# Substitutions in a minibinder against a CopG-family protein

The target is a ribbon-helix-helix protein of the CopG family, from Hyphomicrobiales.

Target sequence: MPETAITVHLGNAEIAALDRHVSTSHSGQTREQVIIEIVARWAAAQMQRSAEPDEGLKPDELNASNDA

Starting binder sequence: SEENKGKTLAEKLADLEAAWDELSPKSKIAIAANINIVDKGGGVLTFILKGLPPDISATERARLQRVLQIFAEVAVDMAEEEDKARARLKKLN

This is the structural model for those sequences.
Amino acid sequence: MPETAITVHLGNAEIAALDRHVSTSHSGQTREQVIIEIVARWAAAQMQRSAEPDEGLKPDELNASNDA
Amino acid sequence: SEENKGKTLAEKLADLEAAWDELSPKSKIAIAANINIVDKGGGVLTFILKGLPPDISATERARLQRVLQIFAEVAVDMAEEEDKARARLKKLN
Repeated sequence: MPETAITVHLGNAEIAALDRHVSTSHSGQTREQVIIEIVARWAAAQMQRSAEPDEGLKPDELNASNDA
Repeated sequence: SEENKGKTLAEKLADLEAAWDELSPKSKIAIAANINIVDKGGGVLTFILKGLPPDISATERARLQRVLQIFAEVAVDMAEEEDKARARLKKLN
């Protein structure tokens, strides 16, 4: 499979913030995995918004009481 | 070294959306479904976009650089917002 590599830079404060998040989330994720998850979620949401009208299902997010 | 002090998460997301809209469809798919990161240390992160050939145009490469740089910065801000929200909920319970 062909691939392209792109390099970006984060400063020390940004890296420290990610490391704090990894530590407090207790997810076992690495710094890289946190970034990948956010990237994939945002990108999927953008592609979904282009495909459907704005339905207004999100005034209160997911009604998080669903799992009760 | 607080250069992003004056830029909110909302402003970064607006920049991201504008930069994203300039990407080719193949680039969008590669980011959404075929992305990995190699941490080089020292704050250097290399995104690997499978499904994009190494001979993409210089213009598309520059667009990808911009989008991915903003993504990394947004990921930091979103992680911090999540931590703050979680801490607030713990205080309420």

All structures and binding effects described here are computed rather than measured.

## Binder helices facing the target's His21 and Trp42

Design 1. Is A79V+A85L, in the binder's third helix, worth making?

Result: Probably, yes. A gain in binding is predicted. Binder Ala79 rests against target His21 and hydrogen-bonds to it through the backbone. Val79 keeps the packing without the bond, and binder Glu82 loses its contact with that histidine. Position 85 has no lasting target contact as either alanine or leucine. Both substitutions add nonpolar bulk, but the contacts do not explain the gain, and neither can be credited alone. The pair is carried forward into the reference, the best design so far.

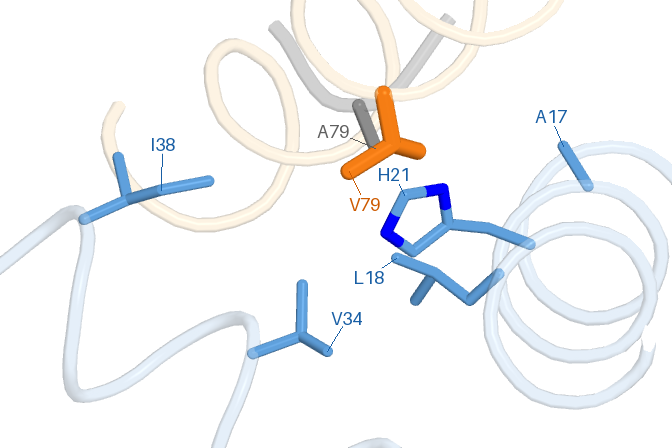
A79V is shown with the old side chain in gray, the new one in orange, and target Ala17, Leu18, His21, Val34 and Ile38 in blue. Throughout, dashed lines are the polar contacts of just the one model drawn; a bond that most other predictions lack is treated as absent in the text.

Design 2. If E17Q, in the binder's first helix, were the only difference from the reference, would binding remain the same?

Result: Yes, it is expected to stay about the same. Like the glutamate, binder Gln17 lies against target Trp42, and it adds a hydrogen bond to target Gln46. Such a bond may do little more than replace one with water. The reference keeps Glu17.

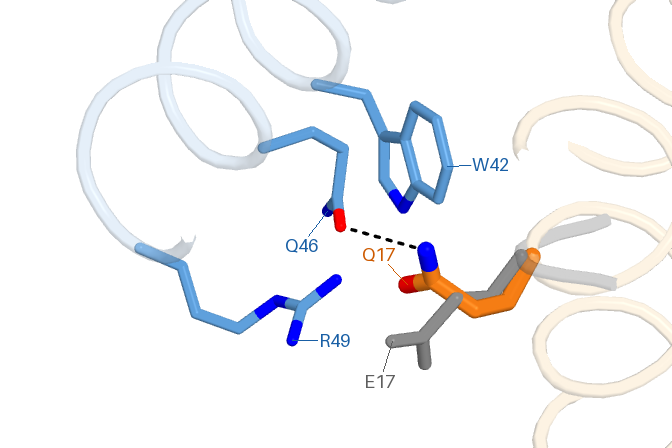
E17Q is shown with target Trp42, Gln46 and Arg49.

Design 3. Does E17K, at the same position, improve binding to the target?

Result: No, it is predicted to be roughly neutral. Binder Lys17 also leans on target Trp42. Negative, neutral and positive side chains fare alike, which suggests that charge matters little here. The reference is unchanged.

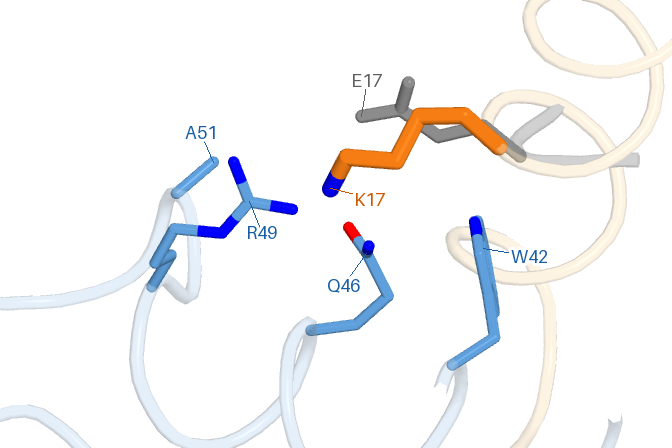
E17K is shown with target Trp42, Gln46, Arg49 and Ala51.

Design 4. Is F71L, in the binder's third helix, favourable or unfavourable for binding?

Result: Favourable, according to the prediction. Binder Leu71 meets target Val39 and Trp42, as the phenylalanine does. Elsewhere, binder Ile35 gains contact with target Ile36, and binder Phe47 with target Ile36 and Val39. Binder Glu17 parts from target Trp42, and binder Ala75 from target Ile35. The smaller leucine may let the surrounding hydrophobic side chains settle better against the target helix. F71L joins the reference.

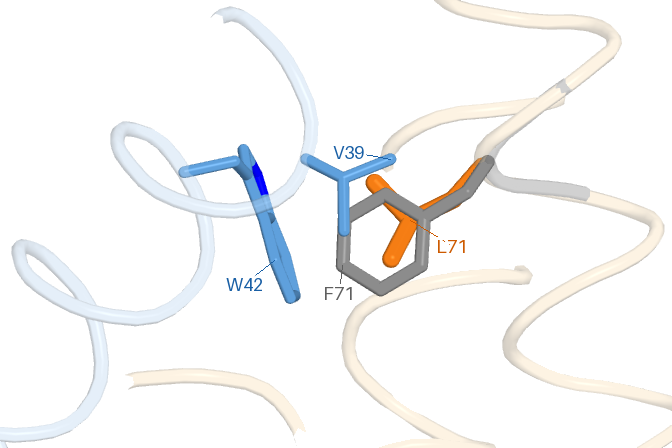
F71L is shown with target Val39 and Trp42.

## The third helix along the target's Ile6, Leu10 and Glu14

Design 5. Does E73Q, in the binder's third helix, impair binding?

Result: No, predicted binding is left intact. Binder Glu73 sits near target Glu14, another negative charge. Glutamine removes that pairing but only grazes target Leu10 and Glu14. With no gain in return, the repulsion appears to cost little, and Glu73 stays.

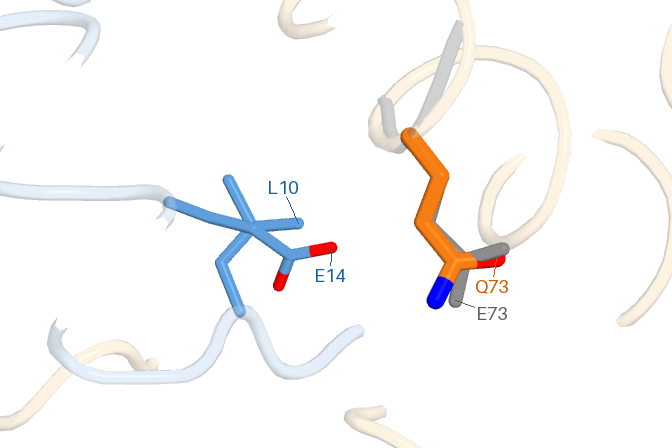
E73Q is shown with target Leu10 and Glu14.

Design 6. Is L64I, earlier in the same helix, worth making?

Result: Not for binding, as no change is expected. Both leucine and isoleucine at binder position 64 press against target Ile6. They are equal in size and differ in branching, a distinction this contact seems to tolerate. The reference keeps Leu64.

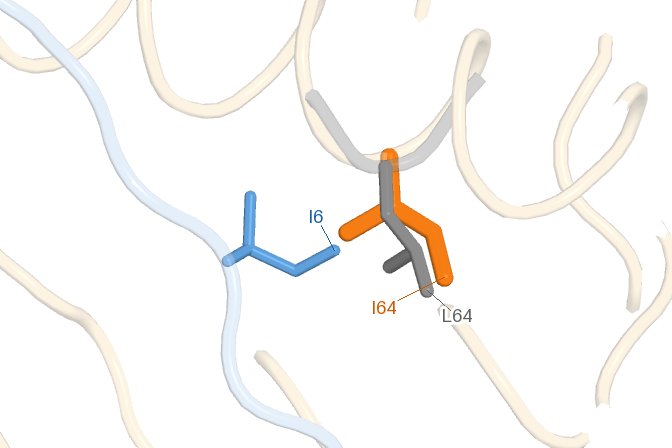
L64I is shown with target Ile6.

Design 7. If the binder differed from the reference only by E73L, would binding remain the same?

Result: Yes, modelled binding is about the same. Binder Leu73 replaces the like-charge pairing with packing against target Leu10 and Glu14. Neither removing the charge nor adding a nonpolar contact helps, so this position probably contributes little. Glu73 is retained.

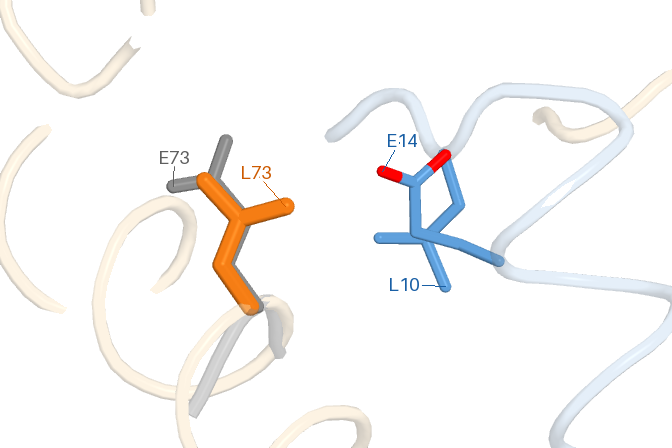
E73L is shown with target Leu10 and Glu14.

## The loop before the binder's first strand

Design 8. Does N34P, in this loop, improve binding to the target?

Result: Yes, stronger binding is predicted. Neither asparagine nor proline holds a contact with the target, so the effect is presumably indirect. Binder Ile35 gains packing with target Val39, and binder Thr46 with target Ala5. Meanwhile binder Leu45 loses its packing with target Val8, and binder Phe47 with target Ile35 and Ile36. Proline restricts the backbone and may hold the loop in a shape suited to binding, though these mixed changes do not establish a cause. N34P is carried forward.

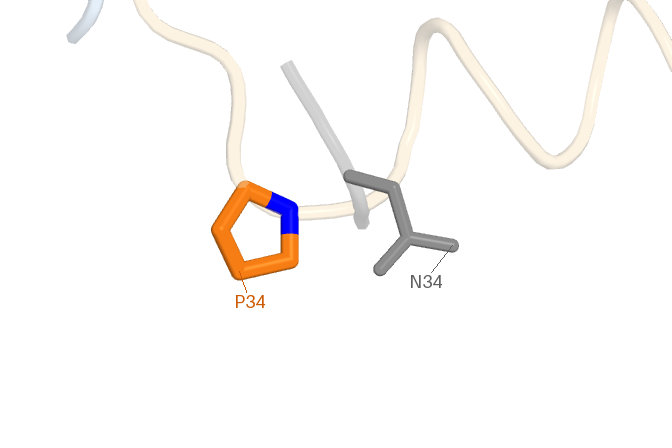
N34P is shown with no target residue close enough to be drawn.

## Contacts around the target's His21, strand and Gln46

Design 9. Is V79S, in the binder's third helix, favourable or unfavourable?

Result: Neither, as the prediction looks neutral. Binder Ser79 stays against target His21 and recovers the backbone hydrogen bond seen with alanine. Farther away, binder Phe47 regains target Ile35, while at target Thr4, binder Ile56 makes contact and binder Leu52 trades packing for a bond between backbones. Valine's nonpolar bulk seems dispensable in this reference, another reason not to credit it alone for Design 1. Val79 stays.

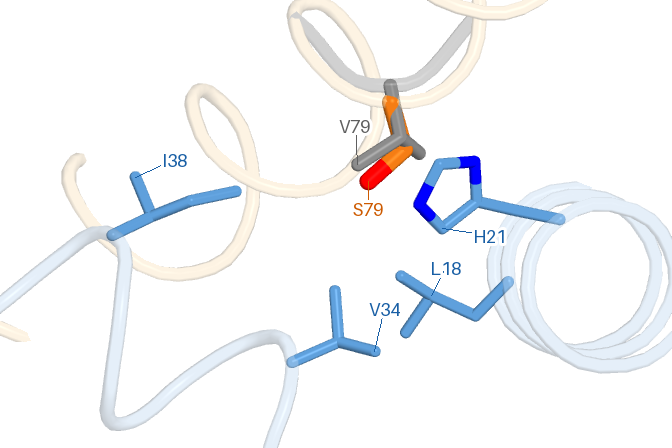
V79S is shown with target Leu18, His21, Val34 and Ile38.

Design 10. Does L49Q+L64Y, in the binder's second strand and third helix respectively, impair binding?

Result: Yes, binding is predicted to be impaired. Binder Gln49 keeps the backbone pairing with target Thr4, and binder Tyr64 still touches target Ile6. The losses lie elsewhere: binder Thr46 no longer hydrogen-bonds to target Thr7, binder Gly51 loses its backbone bond with target Pro2, and binder Gln69 leaves target Val8. A polar glutamine, a bulky tyrosine or both may disturb the fit along the target's strand. Their effects cannot be separated, and the reference keeps both leucines.

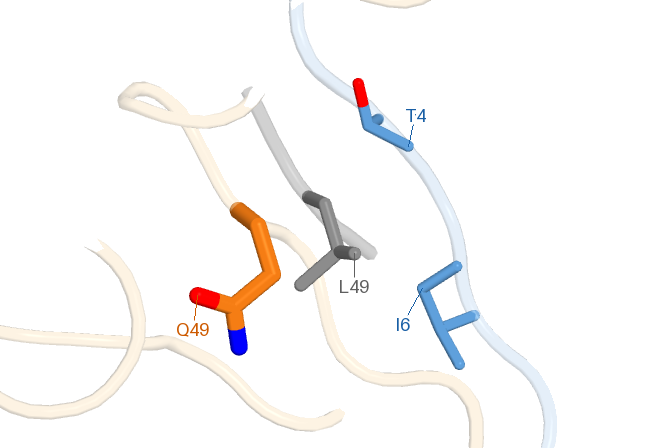
L49Q is shown with target Thr4 and Ile6.

Design 11. Is D83E, in the binder's third helix, worth making?

Result: Not for binding, which is expected to hold level. Binder Glu83 preserves the aspartate's packing and hydrogen bond with target His21, and the longer side chain also bonds to target Thr24. Binder Glu82 now touches that histidine, and binder Arg86 bonds to the threonine. The added polar contacts may only repay the cost of shedding water and fixing flexible side chains. Asp83 is retained.

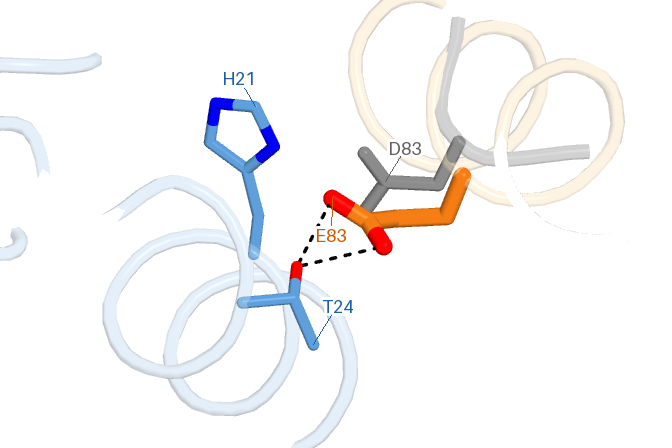
D83E is shown with target His21 and Thr24.

Design 12. If E17Q were the only change to the present reference, which now includes F71L and N34P, would binding remain the same?

Result: Yes, computed binding is about the same. In this reference, binder Glu17 forms a salt bridge with target Arg49. Glutamine exchanges it for a hydrogen bond to target Gln46, so the salt bridge appears replaceable. Glu17 stays.

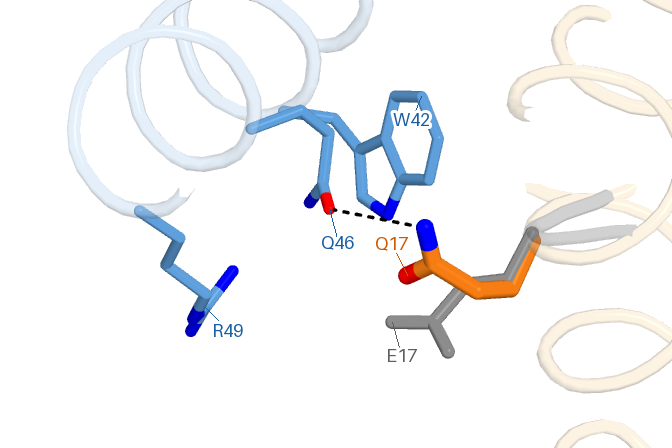
E17Q is shown beside target Trp42, Gln46 and Arg49.

Design 13. Does V44R, in the binder's second strand, improve binding?

Result: No, the modelled effect is roughly neutral. Binder Arg44 lies against target His9, as valine does, perhaps using the nonpolar stem of its side chain. At target Thr4, binder Leu52 again swaps packing for backbone pairing and binder Ile56 makes contact. The reference keeps Val44.

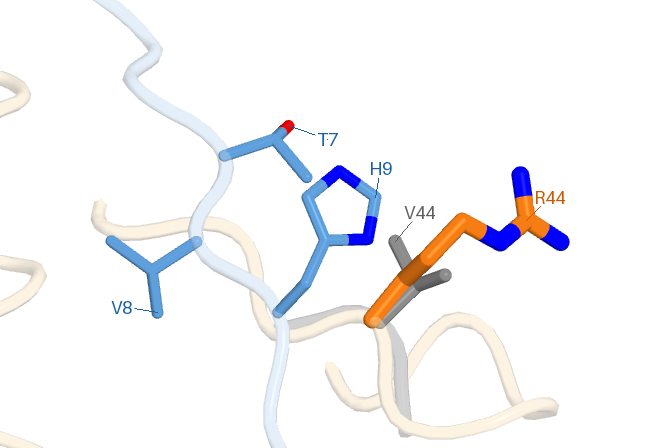
V44R is shown with target Thr7, Val8 and His9.

Design 14. Is A32W, in the binder's second helix, favourable or unfavourable?

Result: Neither, since it is predicted to be neutral. Binder Ala32 touches target Ala43, and tryptophan extends the contact to target Ala44 and Met47. The large ring may lie across the helix surface without becoming buried enough to help. Ala32 is retained.

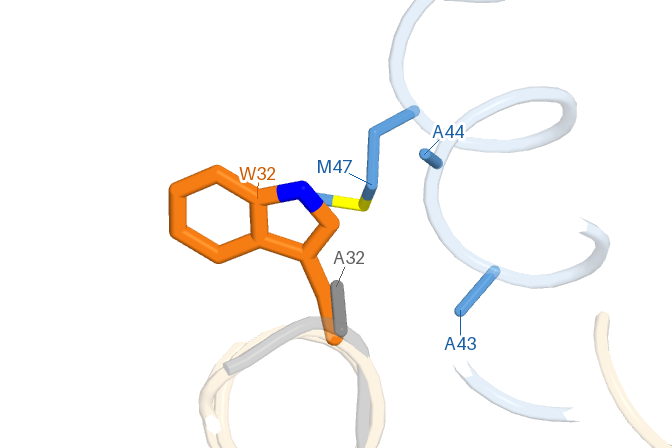
A32W is shown with target Ala43, Ala44 and Met47.

## Around the target's Ile6 to Leu10

Design 15. Does L68I, in the binder's third helix, impair binding?

Result: No, binding is expected to remain intact. Binder Ile68 keeps the leucine's contact with target Ile6 and also reaches target Val8. In addition, binder Phe47 meets target Ile35 and binder Lys50 meets target Met1. As at position 64, either aliphatic side chain seems adequate. Leu68 stays.

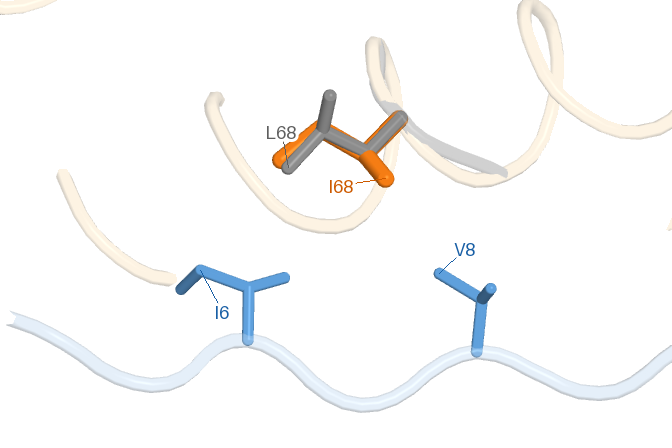
L68I is shown with target Ile6 and Val8.

Design 16. Is G42D, in the loop between the binder's strands, worth making?

Result: Not for binding, where no change is predicted. Binder Gly42 only brushes target Leu10, and aspartate makes no persistent target contact. Elsewhere, binder Ile56 comes against target Thr4. The new charge probably faces water, where it would matter little. The reference keeps Gly42.

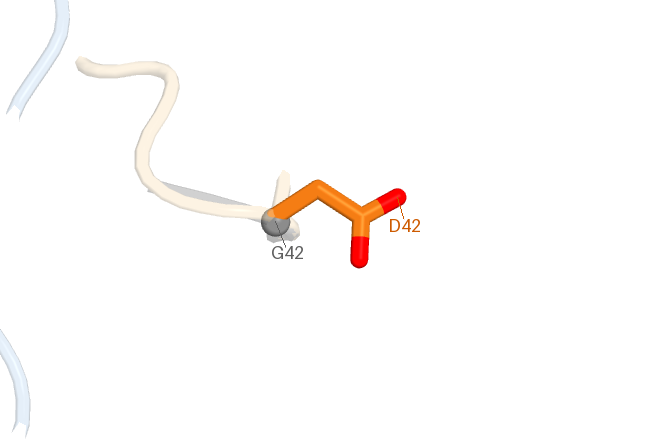
G42D is shown with no target residue near enough to be drawn.

Design 17. With Q65E in the binder's third helix as the only difference, would binding remain the same?

Result: Yes, it is predicted to be much the same. Binder Glu65 still packs against target Ile6 but lacks the glutamine's hydrogen bond to the backbone of target Thr7, consistent with losing the amide donor. Binder Lys50 gains contact with target Met1. This side-chain hydrogen bond appears dispensable, though the reference retains Gln65.

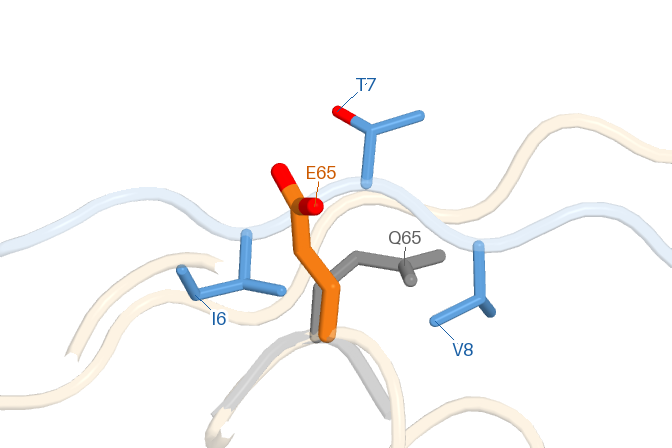
Q65E is shown with target Ile6, Thr7 and Val8.

Design 18. Does F47I, in the binder's second strand, improve binding?

Result: No, the computed effect is roughly neutral. Binder Ile47 preserves the backbone pairing with target Ile6 and the packing against target Val8. Binder Leu45 gains packing with target Val8, binder Val76 meets target Leu10, and binder Leu52 shifts from packing to backbone pairing at target Thr4. Against this, binder Thr46 loses its contact with target Ala5 and its hydrogen bond to target Thr7. Isoleucine is hydrophobic and suits strands, which may be why it can stand in for the ring. Phe47 stays.

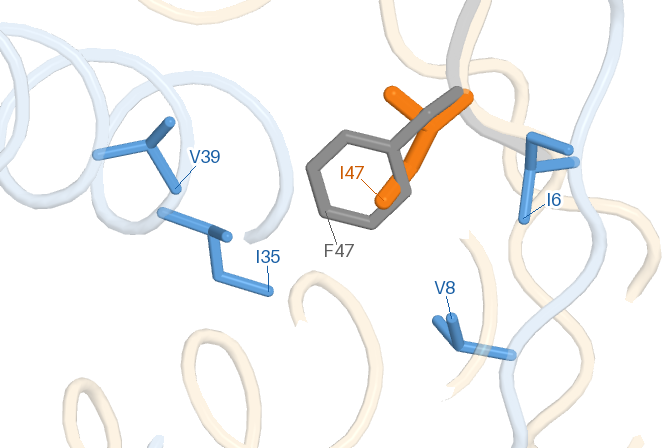
F47I is shown with target Ile6, Val8, Ile35 and Val39.

## The whole interface

The best design overall is Design 8, which carries A79V+A85L+F71L+N34P. It is predicted to bind far better than the starting binder, and its interface is modelled with confidence.

Final binder sequence: SEENKGKTLAEKLADLEAAWDELSPKSKIAIAAPINIVDKGGGVLTFILKGLPPDISATERARLQRVLQILAEVAVDMVEEEDKLRARLKKLN

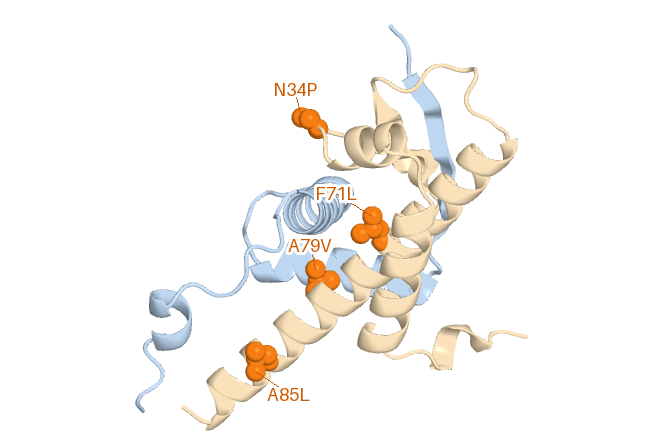
The final complex is shown with the target in pale blue, the binder in pale orange, and the side chains that differ from the start as orange spheres.

The predictions favour a binder that pairs with the target's strand and covers the hydrophobic surface beside it. Binder Gly43, Leu45, Phe47, Leu49 and Gly51 form backbone hydrogen bonds with target Leu10, Val8, Ile6, Thr4 and Pro2, respectively. Phenylalanine or isoleucine serves at binder position 47, and leucine or isoleucine at positions 64 and 68, over target Ile6.

Against the target's helices, binder Leu16, Trp20, Ile35, Ile37 and Val76 supply nonpolar packing, although none is varied here. The predictions prefer leucine to phenylalanine at binder position 71, facing target Val39 and Trp42, and proline to asparagine at binder loop position 34. Binder Val79 and Leu85 are favoured as a pair, though serine does about as well as valine beside target His21.

The change to avoid is L49Q+L64Y, which brings polarity and bulk next to the target's strand and lowers predicted binding. Little predicted gain comes from changing charge at binder positions 17, 42, 44, 65 or 73, or from enlarging the side chain at 32 or 83. Overall, the predictions favour intact strand pairing, moderately sized hydrophobic side chains around it, and proline in the loop before the binder's first strand.